Nanobody variants against Arabidopsis FKBP17-3

The target is the FKBP-type domain of the chloroplastic peptidyl-prolyl cis-trans isomerase FKBP17-3 from Arabidopsis thaliana.

Target sequence: GYLVVFDVKGQVHGTEQVFVDTFGGKGKSLAMVMDSRPYSKGLCQGIEHVLRSMKAGGKRRVIIPPSLGFGDRNVEFGQGLEIPPSATLDYIIEVDTVY

Starting nanobody, numbered sequentially along the chain: EVQLVESGGGLVKPGGSLRLSCAASGFTSSIYIMAWFRQAPGKEREFVSAISRSGRTAYADSVKGRFTISRDNAKNSLYLQMNSLRAEDTAVYYCAAHLDVLYGYDHRAFQVWGQGTLVTVSS

Structure prediction before any mutation:
């Protein structure tokens, strides 16, 4: 496995509903150990697949279908923020460090 | 608040072994990844190893096959078994934690760090 440190912004496709955003504030980067499940809230299998193809300094915009996202699950973040079932997801990902 | 305290450092001869421990306290249910980093004098802090909540591991190439990371989620403890130690392993070793991200939460990838424990590998 690898440890990847990255920034991410995630939105429900076709909406302005942002459920994760680590850009724009210091100290917000996320980490993932590859092949590790379950994923941190707001991350998914599709993100793990994309991260495997990326190098440090890389930046990608990706659209993740529900099958590689959260499927038919409802993902709640509290305060009325949630990812509805069968959501297609938009992400912007920037890799800081690969260990 | 999460606090991390390392222990187990010391002086050891080349080829020797040490086991480092890190005790986590506070809101430990928020810890997603625990990791070891190290910093030799005059050098930048470097990654050693990480372990996820599910037990998946990552290692720096320089330590693969010699170091083993493990964690005990029930005791909120992290361990590093260091075997076949070399002079270049001399460093202060730090325990670090990546906390599960909540919307609007402002953290670095490893938000919590211990004070460090010194490992010296010398004849």
């Amino acid at each position: 496995g690898y440890l990847v440190v990255f920034d991410v912004k995630g939105q429900v496709h076709g909406t302005e509903q942002v459920f994760v955003d680590t850009f724009g504030g210091k100290g917000k980067s996320l980490a993932m150990v590859m092949d590790s499940r379950p994923y941190s809230k707001g991350l998914c299998q599709g993100i793990e697949h994309v991260l495997r193809s990326m190098k440090a300094g890389g930046k990608r915009r990706v659209i993740i279908p529900p099958s590689l996202g959260f499927g038919d699950r409802n993902v709640e973040f509290g305060q009325g923020l949630e990812i509805p079932p069968s959501a297609t997801l938009d992400y912007i990902i920037e890799v800081d460090t690969v260990y | 608040e999460v606090q991390l305290v390392e222990s187990g450092g010391g002086l050891v001869k080349p080829g020797g072994s040490l086991r480092l421990s890190c005790a986590a306290s506070g809101f430990t249910s928020s810890i997603y990844i625990m990791a070891w980093f190290r910093q030799a004098p005059g050098k930048e802090r470097e990654f050693v190893s990480a372990i996820s909540r599910s037990g998946r591991t990552a290692y720096a190439d320089s330590v693969k096959g010699r170091f083993t990371i493990s964690r005990d989620n029930a005791k909120n403890s992290l361990y590093l078994q260091m075997n076949s130690l070399r002079a270049e392993d001399t460093a202060v070793y730090y325990c670090a934690a990546h906390l599960d991200v909540l919307y609007g939460y402002d953290h670095r990838a490893f938000q919590v760090w211990g004070q460090g424990t010194l490992v010296t590998v010398s004849s």

All structures and binding effects described here are computed, not measured.

1. What does S52K/D106K do, placing lysines in the nanobody's CDR2 and CDR3? Prediction: the variant is inferior by the score, so the start remains the current lead. Neither design can be placed reliably on the target, so no contacts explain the difference.

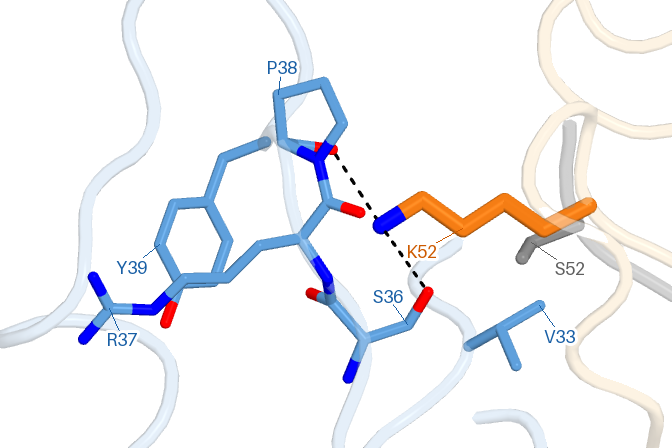
S52K near target V33, S36 and P38, with the old side chain gray, the new one orange and target residues blue. Only one of the repeated predictions is pictured each time, with dashes for its possible hydrogen bonds; the discussion ignores those that don't recur across predictions.

2. What happens when R56T/V101D removes a positive charge from CDR2 and adds a negative one to CDR3? Prediction: a large gain, and this becomes the current lead. A well-defined complex appears, with T56 resting against target V33 and S36. D101 forms a salt bridge and a backbone hydrogen bond with target K28. An acid plausibly suits this lysine-rich loop, and compact threonine may fit better than arginine, but their contributions cannot be separated.

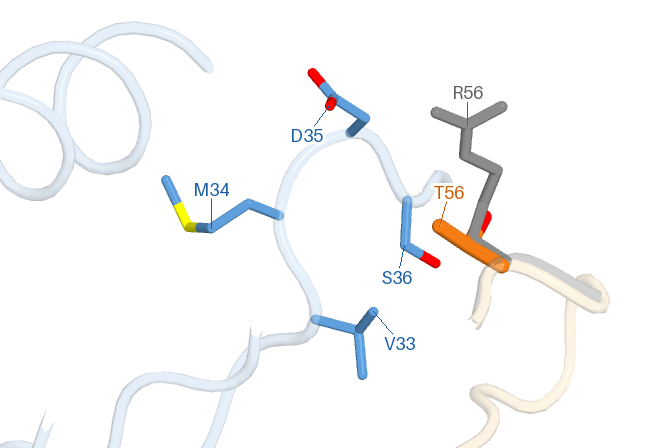
R56T beside target V33, M34, D35 and S36.

3. How does S54M/D100S/Y103F, spanning CDR2 and CDR3, compare? Prediction: it is expected to be a much weaker binder. S54 hydrogen-bonds to target S36 and the backbone of target R37, whereas methionine only leans on target P38. Positions 100 and 103 lose faint contacts with target S40 and K26. Losing the serine's bonds may outweigh a new backbone bond between binder H107 and target G27.

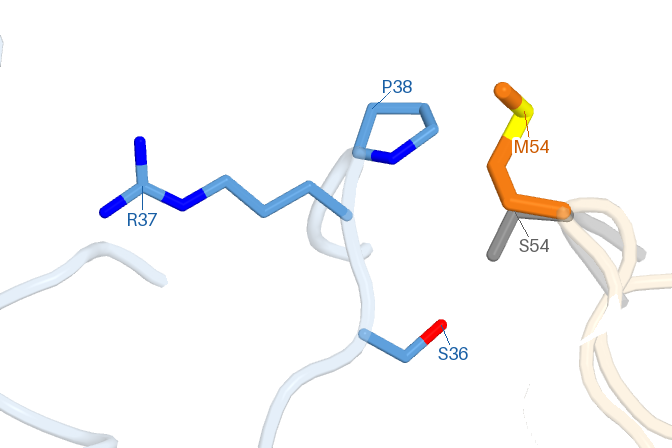
S54M beside target S36, R37 and P38.

4. What follows from enlarging two CDR2 residues with A50I/S52Y? Prediction: a large loss, with no reliable binding position. In the current lead, A50 grazes target L3, while S52 lies against target V33 and hydrogen-bonds to target S36. The larger side chains probably lack room here.

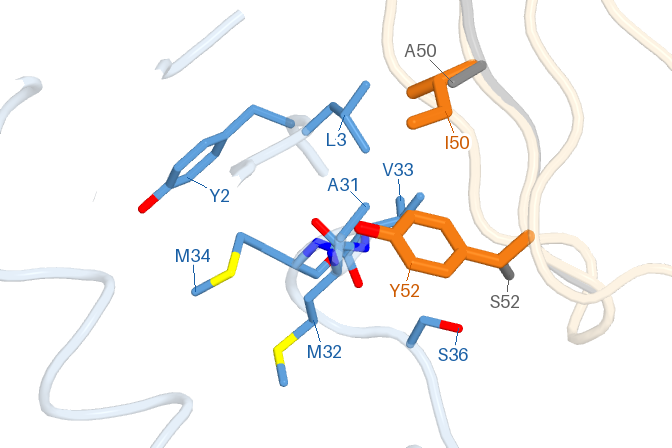
A50I/S52Y laid onto the earlier design's pose, near target L3, V33 and S36.

5. What about I33D in CDR1 together with L102Y in CDR3? Prediction: computed affinity falls sharply, and the complex becomes uncertain. I33 normally covers target A31, M32 and V33, and L102 meets target F77. Burying a charge against that nonpolar strand is probably costly, though the tyrosine may also contribute.

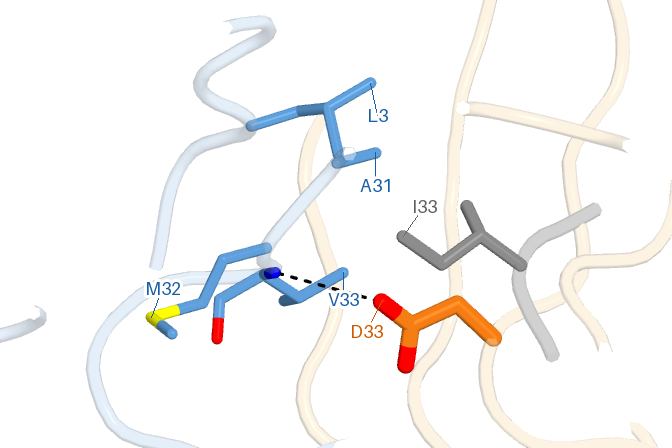
I33D beside target L3, A31, M32 and V33.

6. How does I33Y/Y103D fare, with a ring in CDR1 and an acid in CDR3? Prediction: it is far inferior by the score and has no dependable placement. Y103 only brushes target K26, so crowding where I33 meets target A31, M32 and V33 seems the likelier cause.

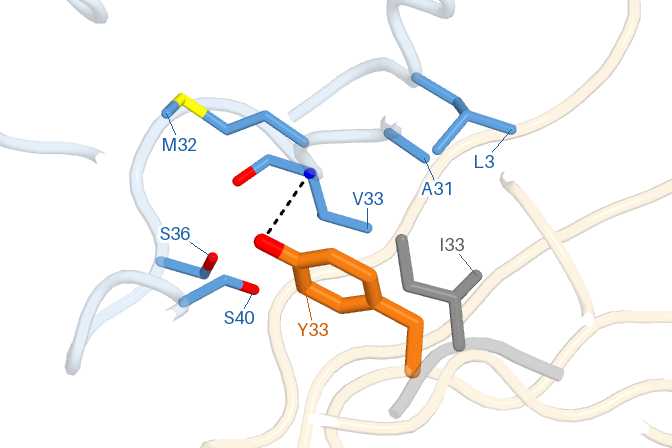
I33Y beside target A31, M32 and V33.

7. What comes of the aliphatic CDR3 mutations L99V/D101L/Y103L? Prediction: modelled affinity falls. L101 touches target L30 but gives up the salt bridge and backbone bond to target K28. Positions 99 and 103 disengage, and binder Y32 and A109 lose contacts with target P38 and S29. The new nonpolar contact apparently cannot repay these losses.

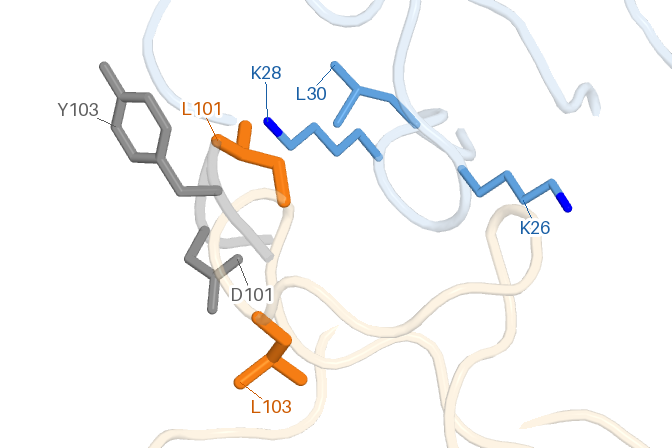
D101L/Y103L near target K26, K28 and L30.

8. Does L99Y/Q111S, near the two ends of CDR3, change the picture? Prediction: the score is essentially unchanged, and the current lead stays. The backbone bond from L99 and the packing from Q111, both to target K28, disappear. So do the contacts of binder Y32 with target P38 and binder F37 with target Y99. The contacts do not explain why this costs so little.

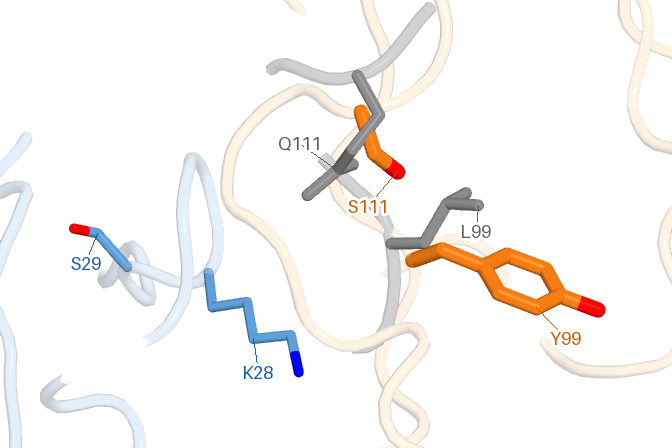
L99Y/Q111S near target K28 and S29.

9. What is the effect of Y32I/A50G/T56D across CDR1 and CDR2? Prediction: a much weaker binder is expected, with no trustworthy pose. In the current lead, Y32 hydrogen-bonds to the backbone of target P38, A50 skims target L3, and T56 sits on target V33 and S36. Aspartate at 56 might be repelled by nearby target D35, but any of these mutations could be responsible.

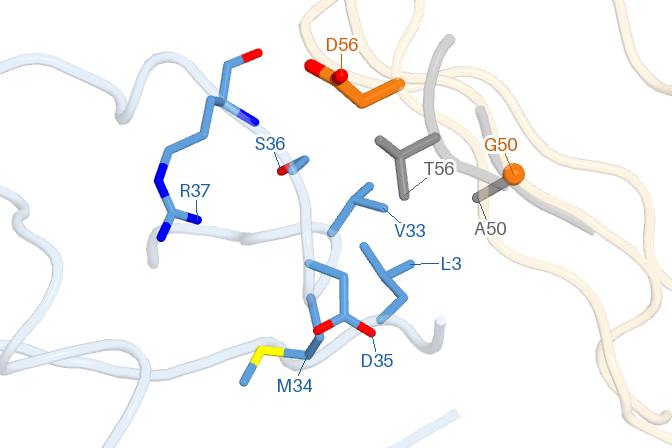
A50G/T56D near target L3, V33, D35 and S36.

10. Where does S52R/D100S/F110M, in CDR2 and CDR3, leave the design? Prediction: a large loss, and the model cannot settle on a complex. The mutations replace the serine bonded to target S36, an aspartate grazing target S40 and the ring against target L3. Arginine may be too large for position 52, as suspected for tyrosine.

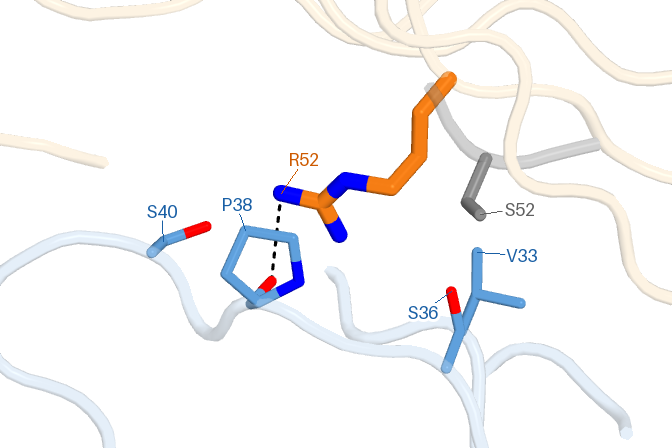
S52R beside target V33, S36, P38 and S40.

11. What if CDR3 swaps one set of hydrophobic side chains for another, through L99I/F110L? Prediction: this variant is inferior by the score. Position 99 loses its backbone bond to target K28, and L110 scarcely reaches target L3, where phenylalanine sits snugly. A new contact between binder A109 and target L30 seems insufficient to compensate.

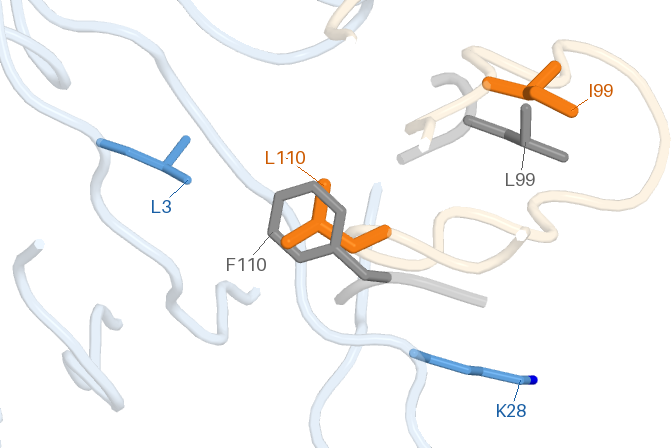
L99I/F110L near target L3 and K28.

12. How does I33L/S52F, in CDR1 and CDR2, perform? Prediction: computed affinity drops steeply, leaving no credible placement. Both original residues touch target V33. Phenylalanine adds bulk and cannot make serine's hydrogen bond to target S36, while leucine's different branching may also fit the strand poorly.

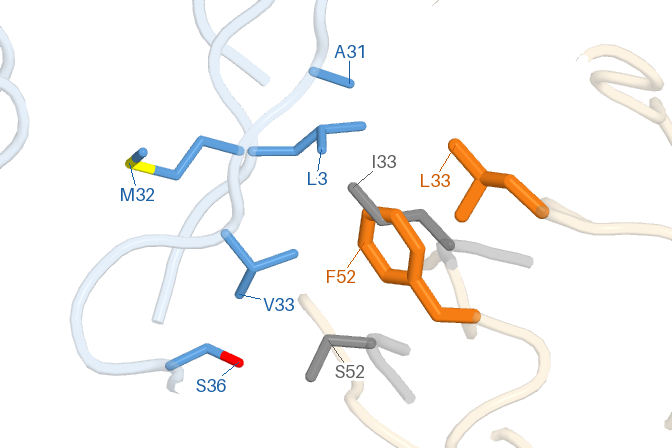
I33L/S52F near target A31, M32, V33 and S36.

13. What happens when H98F/F110A moves a phenylalanine across CDR3? Prediction: a stronger binder is expected, and it becomes the current lead. The pose shifts. H98 had touched target L30 and A31 and bonded to the latter's backbone; F98 instead lies against target L3, V5 and A31, perhaps taking over from F110 at L3. Binder A110 meets target K28, and both A110 and Q111 make backbone bonds with target G27. Binder Y32 loses its bond to target P38, and A109 leaves target V5 and S29.

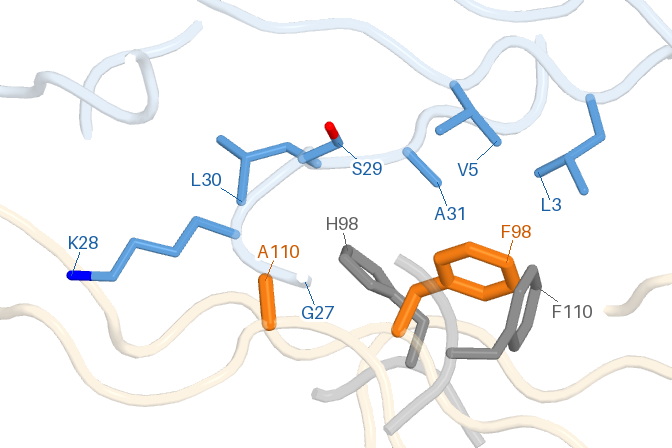
H98F/F110A among target L3, V5, G27, K28 and A31.

14. What does Y32E/F98H/A110F do, reversing that pair and adding an acid to CDR1? Prediction: modelled affinity rises, making this the current lead. E32 hydrogen-bonds to target S40, which tyrosine merely rests against. The pose shifts again: H98 regains the backbone of target A31, F110 trades target G27 and K28 for L3, and L99 and D101 recover backbone bonds to target K28. This design differs from the trial 2 design only by Y32E, so its advantage over that one belongs to the glutamate.

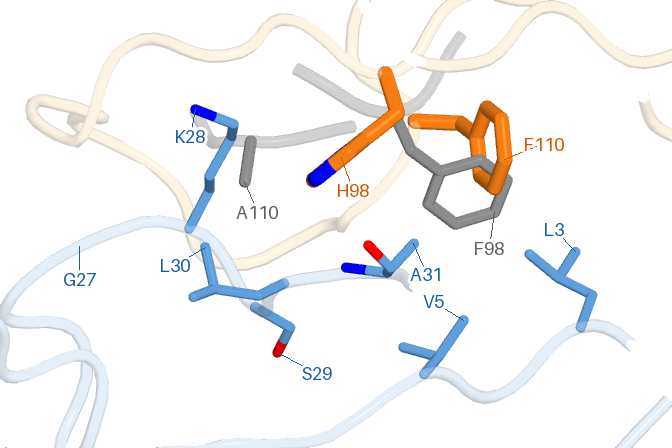
F98H/A110F among target L3, K28, L30 and A31.

15. How much does H107G/Q111D in CDR3 matter? Prediction: there is no appreciable change, and the current lead is kept. Glycine loses histidine's contact with target G25 but preserves the backbone bonds to target S29. D111 replaces packing against target K28 with a salt bridge. The effects may be small or may cancel.

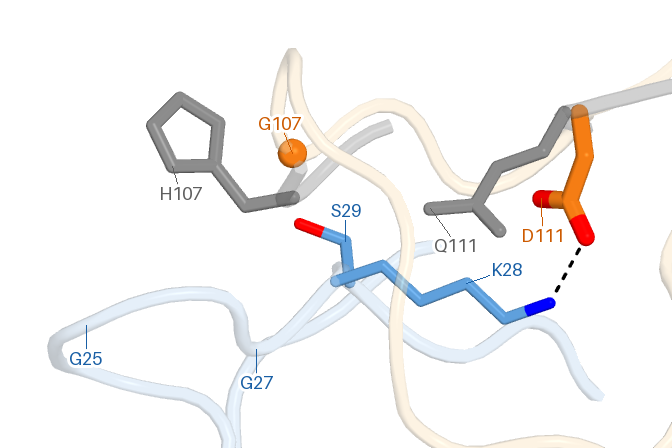
H107G/Q111D near target G25, K28 and S29.

16. What results from T57I in CDR2 combined with D101G in CDR3? Prediction: a large loss. Position 57 keeps its backbone bond to target G1, but G101 loses both the salt bridge and the backbone bond to target K28. As in trial 7, the missing aspartate is a likely cause.

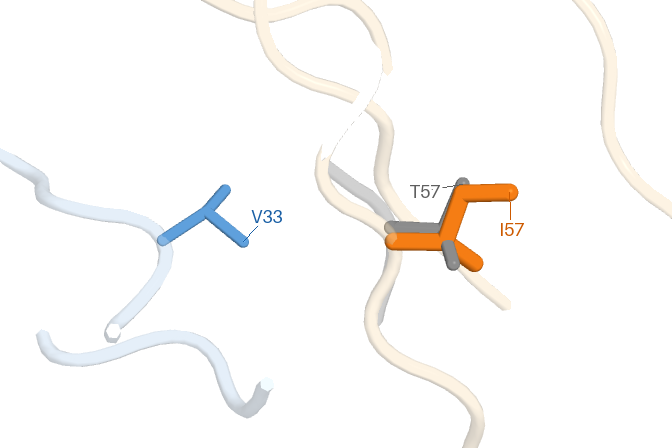
T57I near target V33.

17. How does a more polar CDR3, with L102N/G104D, compare? Prediction: it is expected to bind more weakly. Asparagine gives up leucine's contact with target F77, and binder D101 loses its backbone bond to target K28. D104 only grazes target K26, as glycine already does, suggesting that an acid needs precise placement to benefit from these lysines.

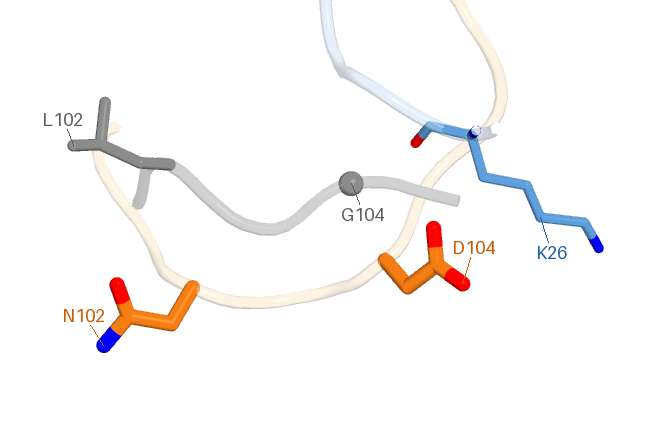
L102N/G104D near target K26, with the old binder laid onto the new pose.

18. What happens when two familiar CDR3 mutations meet in H98F/H107G? Prediction: the variant is far inferior by the score. F98 still touches target L30 and A31 but lacks histidine's hydrogen bond. G107 loses the bonds to target S29, and L99 and D101 lose theirs to target K28, although L102 gains target L30. Each mutation is tolerated in another combination, so context seems decisive; F98 may need the room that F110A provides.

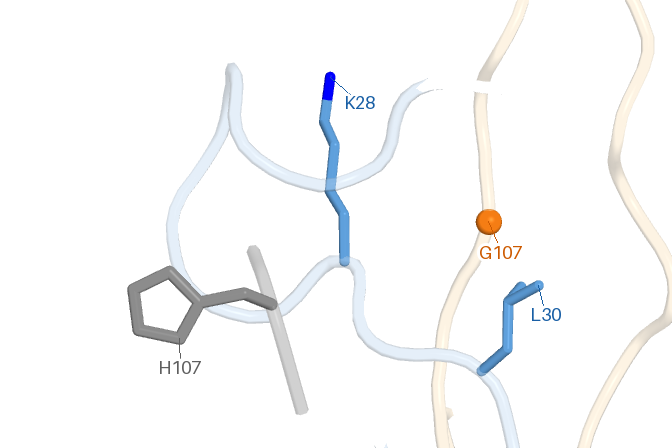
H107G with target K28 and L30, the old binder laid onto the new pose.

19. What does E32L/T56I/D106R do, with a mutation in each CDR? Prediction: computed affinity falls. L32 touches target S40 without hydrogen-bonding, I56 keeps threonine's neighbours, and position 106 stays peripheral, brushing target K26 and G27 instead of K28. Binder S54 loses its bond to target S36, and L99 and Q111 lose contacts with target K28. The lost hydrogen bonds plausibly explain the decline.

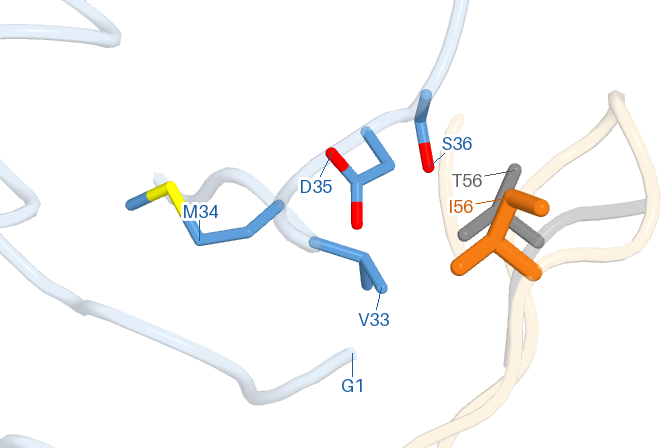
T56I beside target V33, D35 and S36.

The best design comes from trial 14. It carries Y32E/R56T/V101D and is predicted to bind far more strongly than the start, with a confidently modelled interface.

Final sequence: EVQLVESGGGLVKPGGSLRLSCAASGFTSSIEIMAWFRQAPGKEREFVSAISRSGTTAYADSVKGRFTISRDNAKNSLYLQMNSLRAEDTAVYYCAAHLDDLYGYDHRAFQVWGQGTLVTVSS

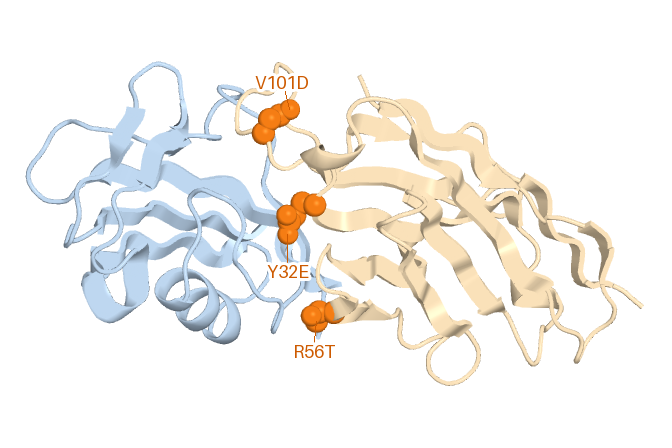
The whole final complex, with the target pale blue, the binder pale orange and side chains that differ from the start as orange spheres.

What does this target want from a binder? Along its strands, the predictions favor nonpolar side chains: I33 on target A31, M32 and V33, F110 on target L3, L102 on target F77, and framework F37 and F47 on target Y99. H98 adds a hydrogen bond to the backbone of target A31, although phenylalanine there is workable when paired with F110A.

At the target's loops, the predictions favor well-placed polar groups: D101 against target K28, E32 bonding to target S40, and small S52, S54 and T56 around target S36. Binder positions 57 and 107 bond through their backbones to target G1 and S29, and can keep those bonds with other side chains.

The predictions disfavor bulky residues at binder position 52, replacing I33 or S54, and removing the acid at 101. These cautions are inferred from combined mutations, whereas the predicted benefit of Y32E is isolated.